The starting design is a nanobody (VHH) of 119 residues, modelled against an octanoyltransferase from Agaricomycetes. It meets the target with all three CDR loops and part of its framework.

Target sequence, possibly one domain of the protein: MLPILTHTFRRPLPYLPTLLAQNKIHAFQLENRRVDPDGTPDVVLLLEHRPVYTAGRRQKLDDLEVERDRLQGIGADWVQTDRGGQTTYHGPGQLTVYPLLDIGRNKVPIRDYICNLELSLREHLKIHYKLTHYPSEHTGVFLSPDEKIASIGVHVRHRLTTHGIAMNITKEPTAWFDQVVACGLDGVRAASIEGASGKHVSVPQEAQKFAEIFSKKMGRDLRPLDESHPAIWDIVQDLEQKALAAGPWHNKPTTFR

Starting nanobody: QLQLVESGGGLVQPGGSLRLSCEASGFTFSSGYMGWYRQAPGKQRELVAFISRNGTMIYADSVKGRFTISRDNAKNTVYLQMNSLRPEDTAIYYCAALAGIDGKQRLYWGKGTPVTVSS

Modelled complex:
Amino acid sequence: MLPILTHTFRRPLPYLPTLLAQNKIHAFQLENRRVDPDGTPDVVLLLEHRPVYTAGRRQKLDDLEVERDRLQGIGADWVQTDRGGQTTYHGPGQLTVYPLLDIGRNKVPIRDYICNLELSLREHLKIHYKLTHYPSEHTGVFLSPDEKIASIGVHVRHRLTTHGIAMNITKEPTAWFDQVVACGLDGVRAASIEGASGKHVSVPQEAQKFAEIFSKKMGRDLRPLDESHPAIWDIVQDLEQKALAAGPWHNKPTTFR
Amino acid sequence: QLQLVESGGGLVQPGGSLRLSCEASGFTFSSGYMGWYRQAPGKQRELVAFISRNGTMIYADSVKGRFTISRDNAKNTVYLQMNSLRPEDTAIYYCAALAGIDGKQRLYWGKGTPVTVSS
Repeated sequence: MLPILTHTFRRPLPYLPTLLAQNKIHAFQLENRRVDPDGTPDVVLLLEHRPVYTAGRRQKLDDLEVERDRLQGIGADWVQTDRGGQTTYHGPGQLTVYPLLDIGRNKVPIRDYICNLELSLREHLKIHYKLTHYPSEHTGVFLSPDEKIASIGVHVRHRLTTHGIAMNITKEPTAWFDQVVACGLDGVRAASIEGASGKHVSVPQEAQKFAEIFSKKMGRDLRPLDESHPAIWDIVQDLEQKALAAGPWHNKPTTFR
Repeated sequence: QLQLVESGGGLVQPGGSLRLSCEASGFTFSSGYMGWYRQAPGKQRELVAFISRNGTMIYADSVKGRFTISRDNAKNTVYLQMNSLRPEDTAIYYCAALAGIDGKQRLYWGKGTPVTVSS
């Protein structure tokens, strides 16, 4: 079984270019699968985003305009997505992982794929921080009935996955999450590894640790993406350049303008 | 049923003060976001101030230093203290709540309380 190609981004990524990059990799995987079904690579992207609120496709239009204006006014980007669910936040201090996998070739049902993502998050928290998950009826990973530390949201087209998971590492995402009722769950607030453990943590170190657990749970070796896969490499390098060119961002919610 | 009831509006001279109140019911107030918006005749509704569940307060530039938002979770009430009022503050002031009900985030509005700043 071929290794999964990984790339960990050095800078927080703008959300819309990252979404477009996922769609380009998806299109390549779909096209290349026709001519080289056994040699088409699976990819995992590990990253942070620049501060962004994303809205799900089912939210009402008049609420969206008022909320978009408010949230942009405090210094975040806003993106309307085809994702299910309600408004949520991504930004610095949160590890985001996008597995772009062919689950049909690997004969992995969608439900088992989502379960493996959840188990990877739970094991990371337990092994490295002795943080035991709370068994919630809601999607994601909770530390208590009202503390959510990680979210899961996937999209599957032609048995190829996009989107993935986000896990709060530092306390930085908390101030941004405090501005919304994330995922429509009143009373639920964001937790983080830093907040729950009291330990010094960084997203790059957690990305490395998480990748090892993800490799084990998926039963797949990981190998760094490089120039030997030029179609995917060029997409990822273009995204690195867009992240560099994007300039500064707000470290916390700012005064409304 | 979520309800927002504003009070405290009225006629006041320039430089005067008013305190608006908004009593909320039908949701978990302590976990919600509360805000004040205003709408002058012929203009779009604009954000004035908002306060998060943990007490973080954010203001529009036009009112910063003159207006103060606060909340009393025990009384399920949010306040807007308006000082140094100007004629351009004349508007209908609306209380707003962002709440998660039945797994959905929704924005709710009060009926509004008029404020007139005039000689």

Numbering is sequential along each chain, with no antibody scheme. The binder's Y37, L107 and W109 gather around V66 on a target helix, while its F50 and I58 lie against that helix's R70 and I74. Elsewhere, binder N54 hydrogen-bonds to target D178, and binder L98 and Q105 rest on target V181. All structures and outcomes here come from computational predictions judged at the interface, not from measurements.

What does A99Y do, putting a large ring in CDR3? It reduces predicted binding. The binder's A99 only grazes target V181, and the tyrosine version cannot be placed reliably, so contacts do not explain the loss. The starting sequence remains the working design.

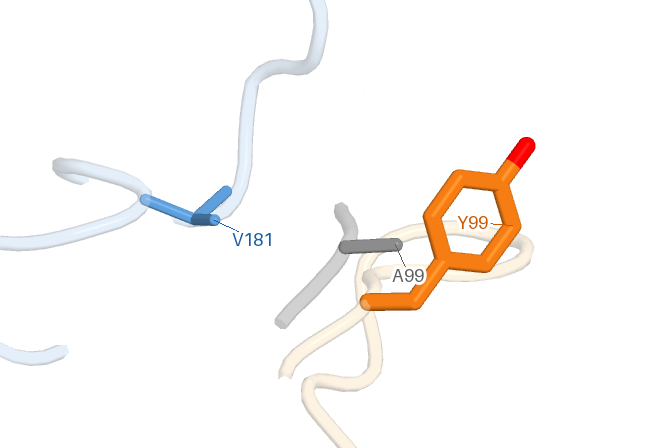
A99Y near target V181, with the old side chain in gray, the new one in orange and the target in blue. Dashes in these pictures mark polar contacts in a single prediction; the text goes by what most predictions agree on, which may be fewer bonds.

How does R53K fare, exchanging one positive residue for another in CDR2? This candidate underperforms in silico and is dropped. The binder's arginine hydrogen-bonds to the backbone of target V188 and lies against R189 despite their like charges. Lysine lacks arginine's flat, stackable end group, which may matter, but its own pose is too uncertain to tell.

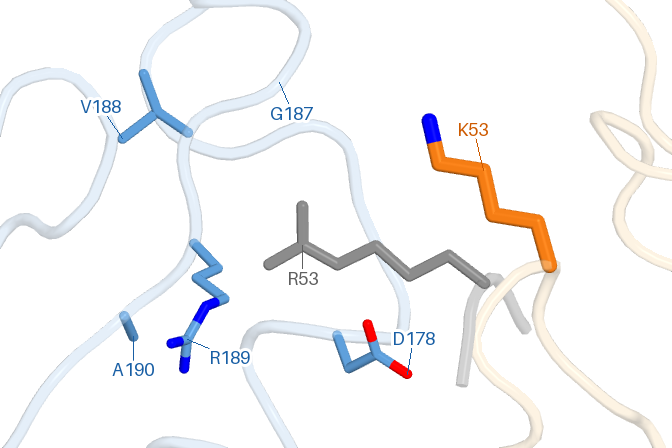
R53K beside target G187, V188 and R189.

What happens with Y33L in CDR1? Predicted binding is greatly improved, and the change enters the working design. Y33 has no consistent partner, whereas L33 settles against target Q179 and V180, where a helix gives way to a loop. Binder Q105 gives up its backbone hydrogen bond to target Q86. A reasonable inference is that this spot suits a wholly nonpolar side chain better than one tipped with a hydroxyl.

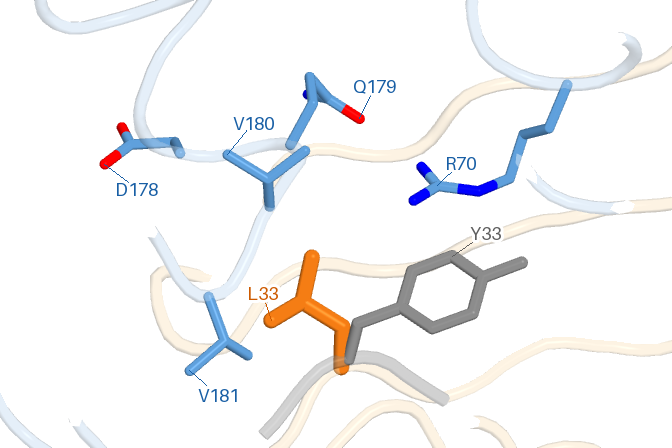
Y33L with target Q179, V180 and V181.

What about N54F+K104E, a ring in CDR2 with a charge reversal in CDR3? Predicted affinity is higher, and both changes carry forward. F54 gives up the asparagine's hydrogen bond to target D178 but still lies against it and also reaches R189, whose flat charged group can suit an aromatic ring. The binder shifts, bringing its S52 against D178 and its T56 into a hydrogen bond with that aspartate. Position 104 stays marginal, brushing target Q86 and G184 before and C183 after. This candidate alone cannot divide the credit.

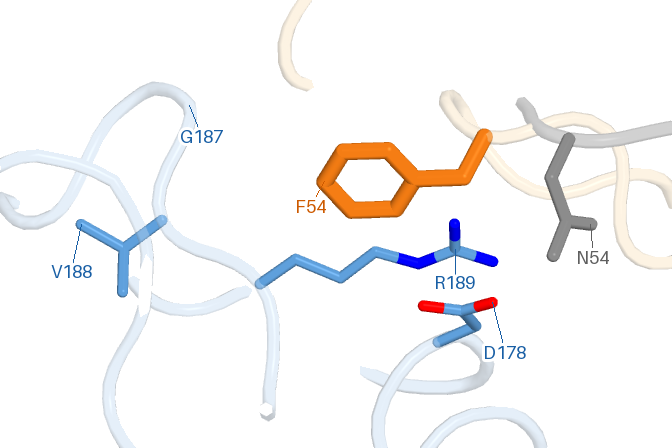
N54F near target D178 and R189.

Where does F50E lead, replacing a CDR2 ring with an acid? It leads to much lower predicted affinity, so F50 stays. The phenylalanine lies against target R70, and the glutamate instead forms a salt bridge with it and touches F256. However, the binder moves, parting its L33 from target Q179 and its F54 from D178, and breaking the hydrogen bond from its R53 to V188. The charge pair apparently cannot repay the lost packing.

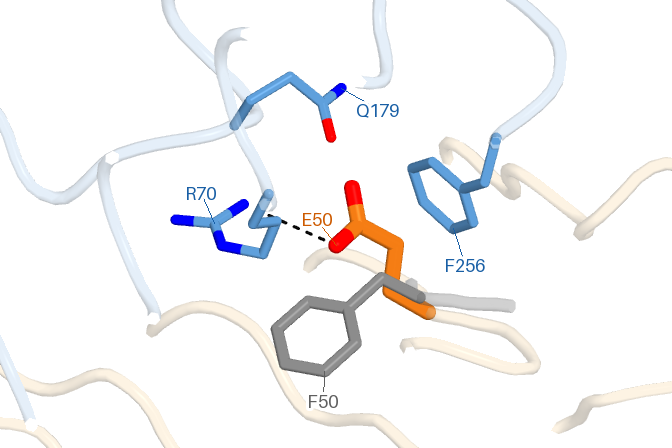
F50E with target R70, Q179 and F256.

How does S31D+F54W compare, with an acid in CDR1 and a larger ring in CDR2? It underperforms the working design in silico and is set aside. Binder S31 skims target V181 and D186, while D31 presses on D186. W54 keeps the phenylalanine's partners and adds target V188. In the shifted pose, binder D61 and G100 gain hydrogen bonds, but R53 loses its bond to the V188 backbone. Bringing two acids together may be costly, as may the extra bulk, and the two effects cannot be separated.

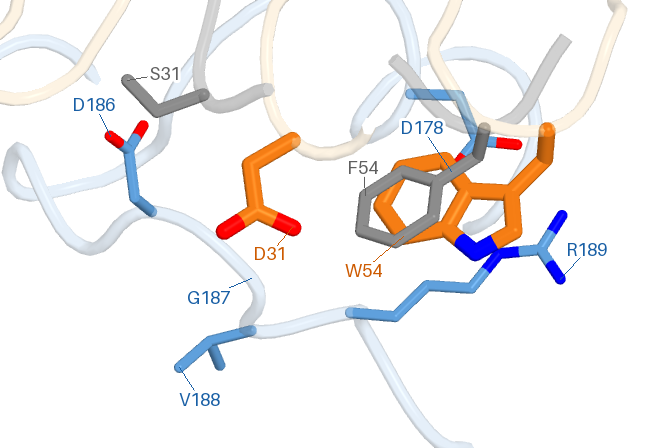
S31D+F54W with target D178, D186, V188 and R189.

What follows from T56D+Q105Y, spanning CDR2 and CDR3? Predicted binding is reduced, and neither change is kept. Binder T56 touches target A175 and hydrogen-bonds to D178. D56 loses both interactions and gains a salt bridge to R189, but sets its negative charge beside D178. Y105 spreads over target V181, A182 and C183 and bonds to D186, surrendering the glutamine's hydrogen bond to the V181 backbone. Repulsion or the lost bonds could outweigh these gains and new contacts with target T255 and F256.

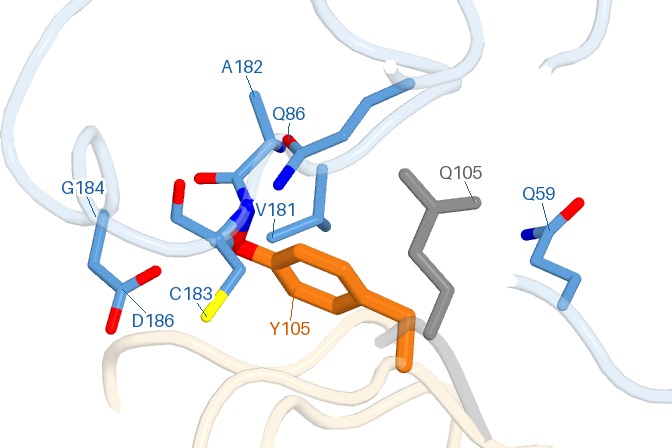
Q105Y along target V181, A182, C183 and D186.

And F50Y+F54K, which alters two CDR2 rings? Predicted affinity is lower, so both phenylalanines remain. Y50 still lies on target R70 and adds a hydrogen bond to Q179. K54 stays against target D178 but brings a positive charge near R189. As the pose shifts, binder T56 loses its bond to D178 while S52 gains one, and I58 and L98 leave target I74 and V181. Either change could be responsible.

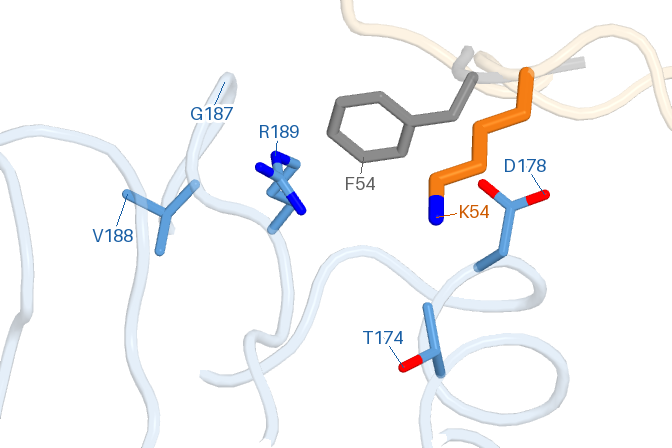
F54K near target D178, V188 and R189.

What is the effect of L107Y in CDR3? This candidate outperforms the working design in silico and replaces it. The leucine touches target D63 and V66, and its backbone hydrogen-bonds to D63. Tyrosine preserves all of this, extends to E67 and hydrogen-bonds to R70. The gain probably comes from covering more of the helix and adding a polar contact without sacrificing the existing ones.

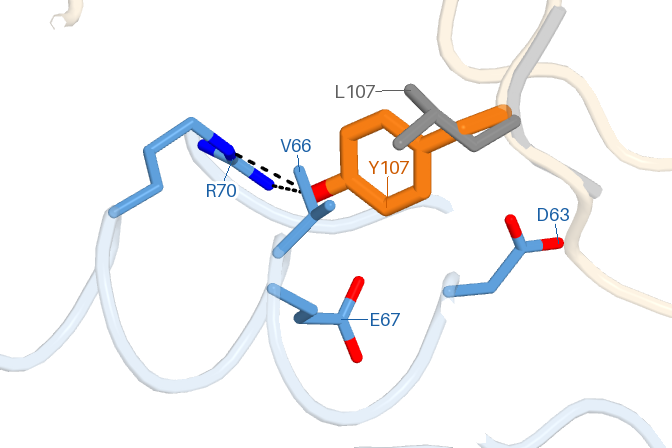
L107Y beside target D63, V66, E67 and R70.

How does the design respond to Y59R in CDR2? Predicted binding is essentially unchanged, and Y59 is retained. The tyrosine has no lasting contact with the target, and the arginine merely brushes T255. A side chain this peripheral seems to have little influence.

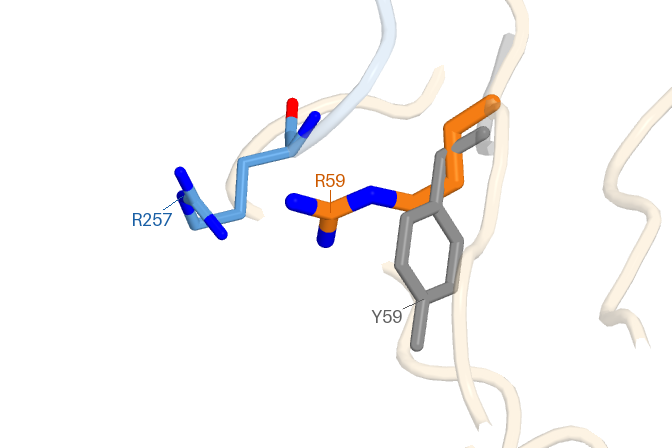
Y59R with target R257.

What does F54N do, restoring the original CDR2 residue while E104 stays? It lowers predicted affinity, so F54 is kept. The asparagine regains its hydrogen bond to target D178 but loses R189. The binder shifts, its S52 leaves D178, and its T56 loses both A175 and the bond to D178, although CDR3 picks up hydrogen bonds elsewhere. This single change shows that F54 contributes in its own right, perhaps partly by holding its neighbors against the target.

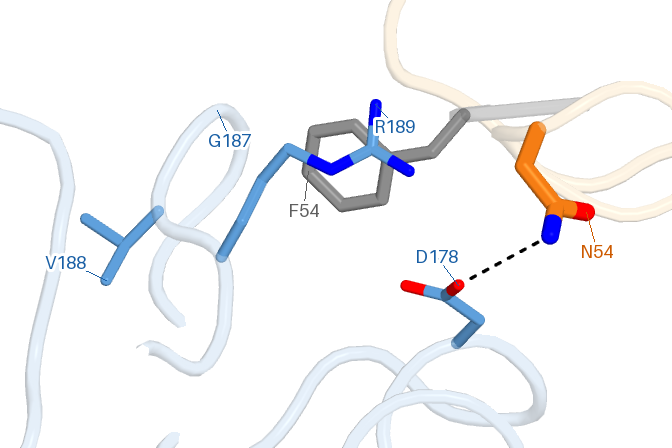
F54N beside target D178 and R189.

What comes of T56S+Y107K, trimming a CDR2 side chain and adding a charge in CDR3? Predicted binding is sharply reduced, and the pair is discarded. S56 only skims target D178 and Q179, without the threonine's packing or hydrogen bond. K107 keeps target V66 and forms a salt bridge with E67, but loses D63 and puts a positive charge near R70, the tyrosine's former partner. The pose shifts, and binder L98 leaves target V181. Both changes plausibly contribute.

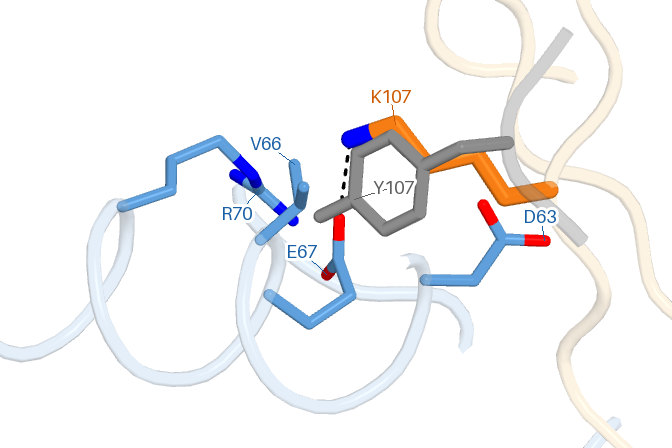
Y107K with target D63, V66, E67 and R70.

How does F50H fare, with a smaller, more polar ring in CDR2? It underperforms in silico and is not adopted. Histidine lies against target R70 as phenylalanine does. Binder L33 loses target V180, while binder R53 and I58 gain contacts with D186 and Q179. These contacts offer no clear explanation, though a preference for a nonpolar ring would fit all the replacements tried here.

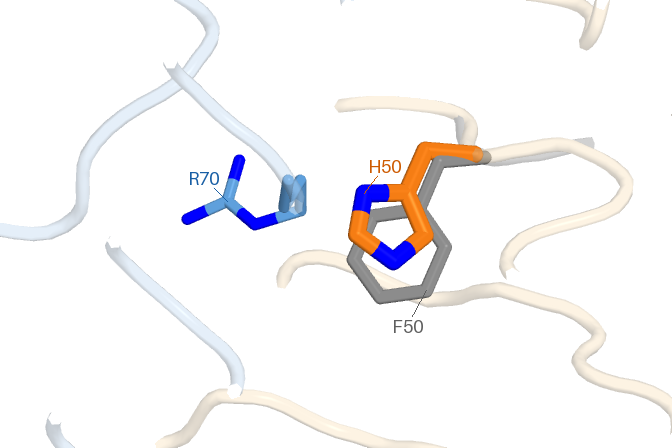
F50H next to target R70.

What happens when L33F puts a ring back in CDR1? Predicted affinity is about the same, and L33 stays. Phenylalanine keeps the leucine's contacts with target Q179 and V180 and adds V181. Meanwhile, binder L98 loses V181 and Q105 loses its bond to that residue's backbone, as R53 and R106 gain polar contacts. Since a ring is tolerated, the original tyrosine's drawback is probably its hydroxyl.

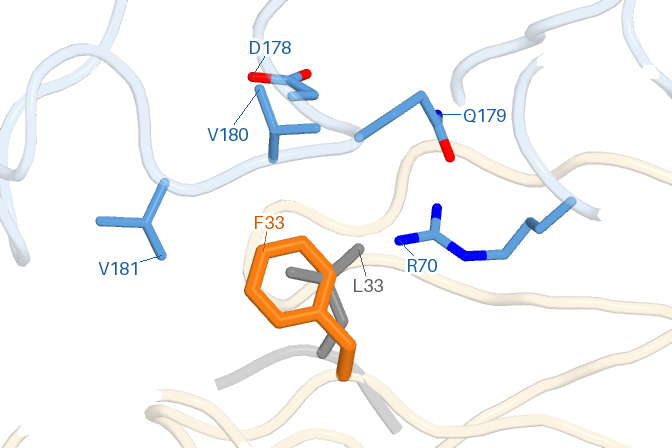
L33F with target Q179, V180 and V181.

And what of Y107A, which leaves a methyl group at this CDR3 position? It underperforms by a wide margin in silico, so Y107 remains. Alanine scarcely reaches target D63 and loses the tyrosine's hold on V66, E67 and R70. Contacts also rearrange farther away, with binder L33 moving from target V180 to V181, L98 leaving V181, and Q105 losing its bond to the V181 backbone. This suggests that Y107 steadies the wider interface.

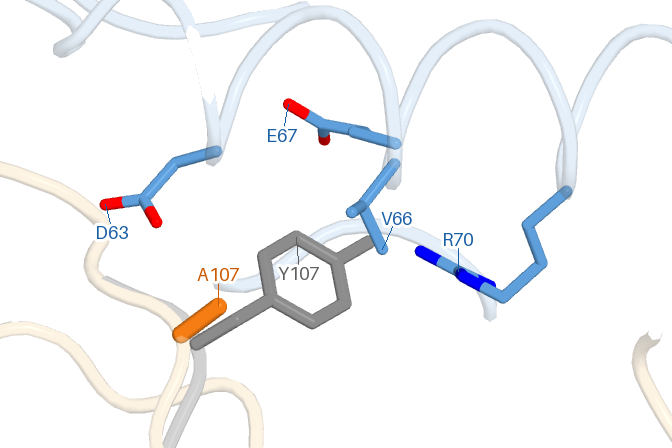
Y107A near target D63, V66, E67 and R70.

The best design of the series carries Y33L+N54F+K104E+L107Y. Its predicted binding is much improved over the start, and its interface is modelled with confidence.

Final nanobody: QLQLVESGGGLVQPGGSLRLSCEASGFTFSSGLMGWYRQAPGKQRELVAFISRFGTMIYADSVKGRFTISRDNAKNTVYLQMNSLRPEDTAIYYCAALAGIDGEQRYYWGKGTPVTVSS

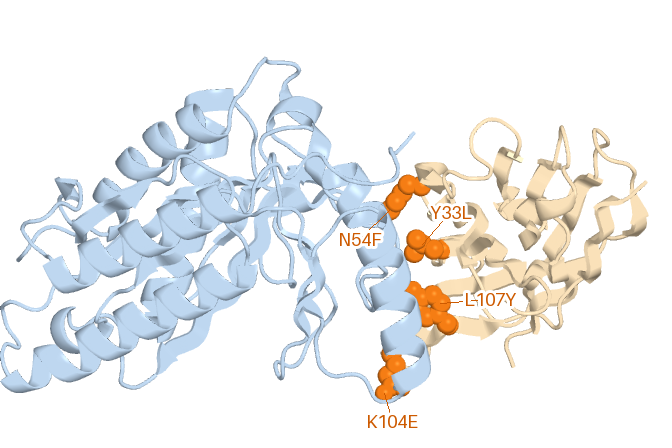
The whole final complex, with the target in pale blue, the binder in pale orange and the side chains that differ from the start as orange spheres.

The predictions favor a binder that holds two patches of this target. Along the helical stretch from D63 to I74, they favor tyrosine at binder position 107, for broad packing and a hydrogen bond to target R70, and phenylalanine at 50 against that same arginine. Binder Y37 and W109 cover target V66, I58 covers I74, and R106 pairs with D63.

On the patch from A175 to R189, they favor nonpolar leucine or phenylalanine at binder position 33, and phenylalanine at 54 against target D178 and R189. Binder T56 and Q105 supply hydrogen bonds to D178 and the V181 backbone, and L98 rests on V181, though none of these is tested alone. Binder position 59 accepts tyrosine or arginine, and the separate value of E104 is unknown.

The predictions argue against tyrosine at 33 or 99, lysine at 53, polar replacements at 50, asparagine at 54 and alanine at 107. They also counsel against trading close packing for a charge pair, since the candidates that create a salt bridge at 50, 56 or 107 all have lower predicted affinity.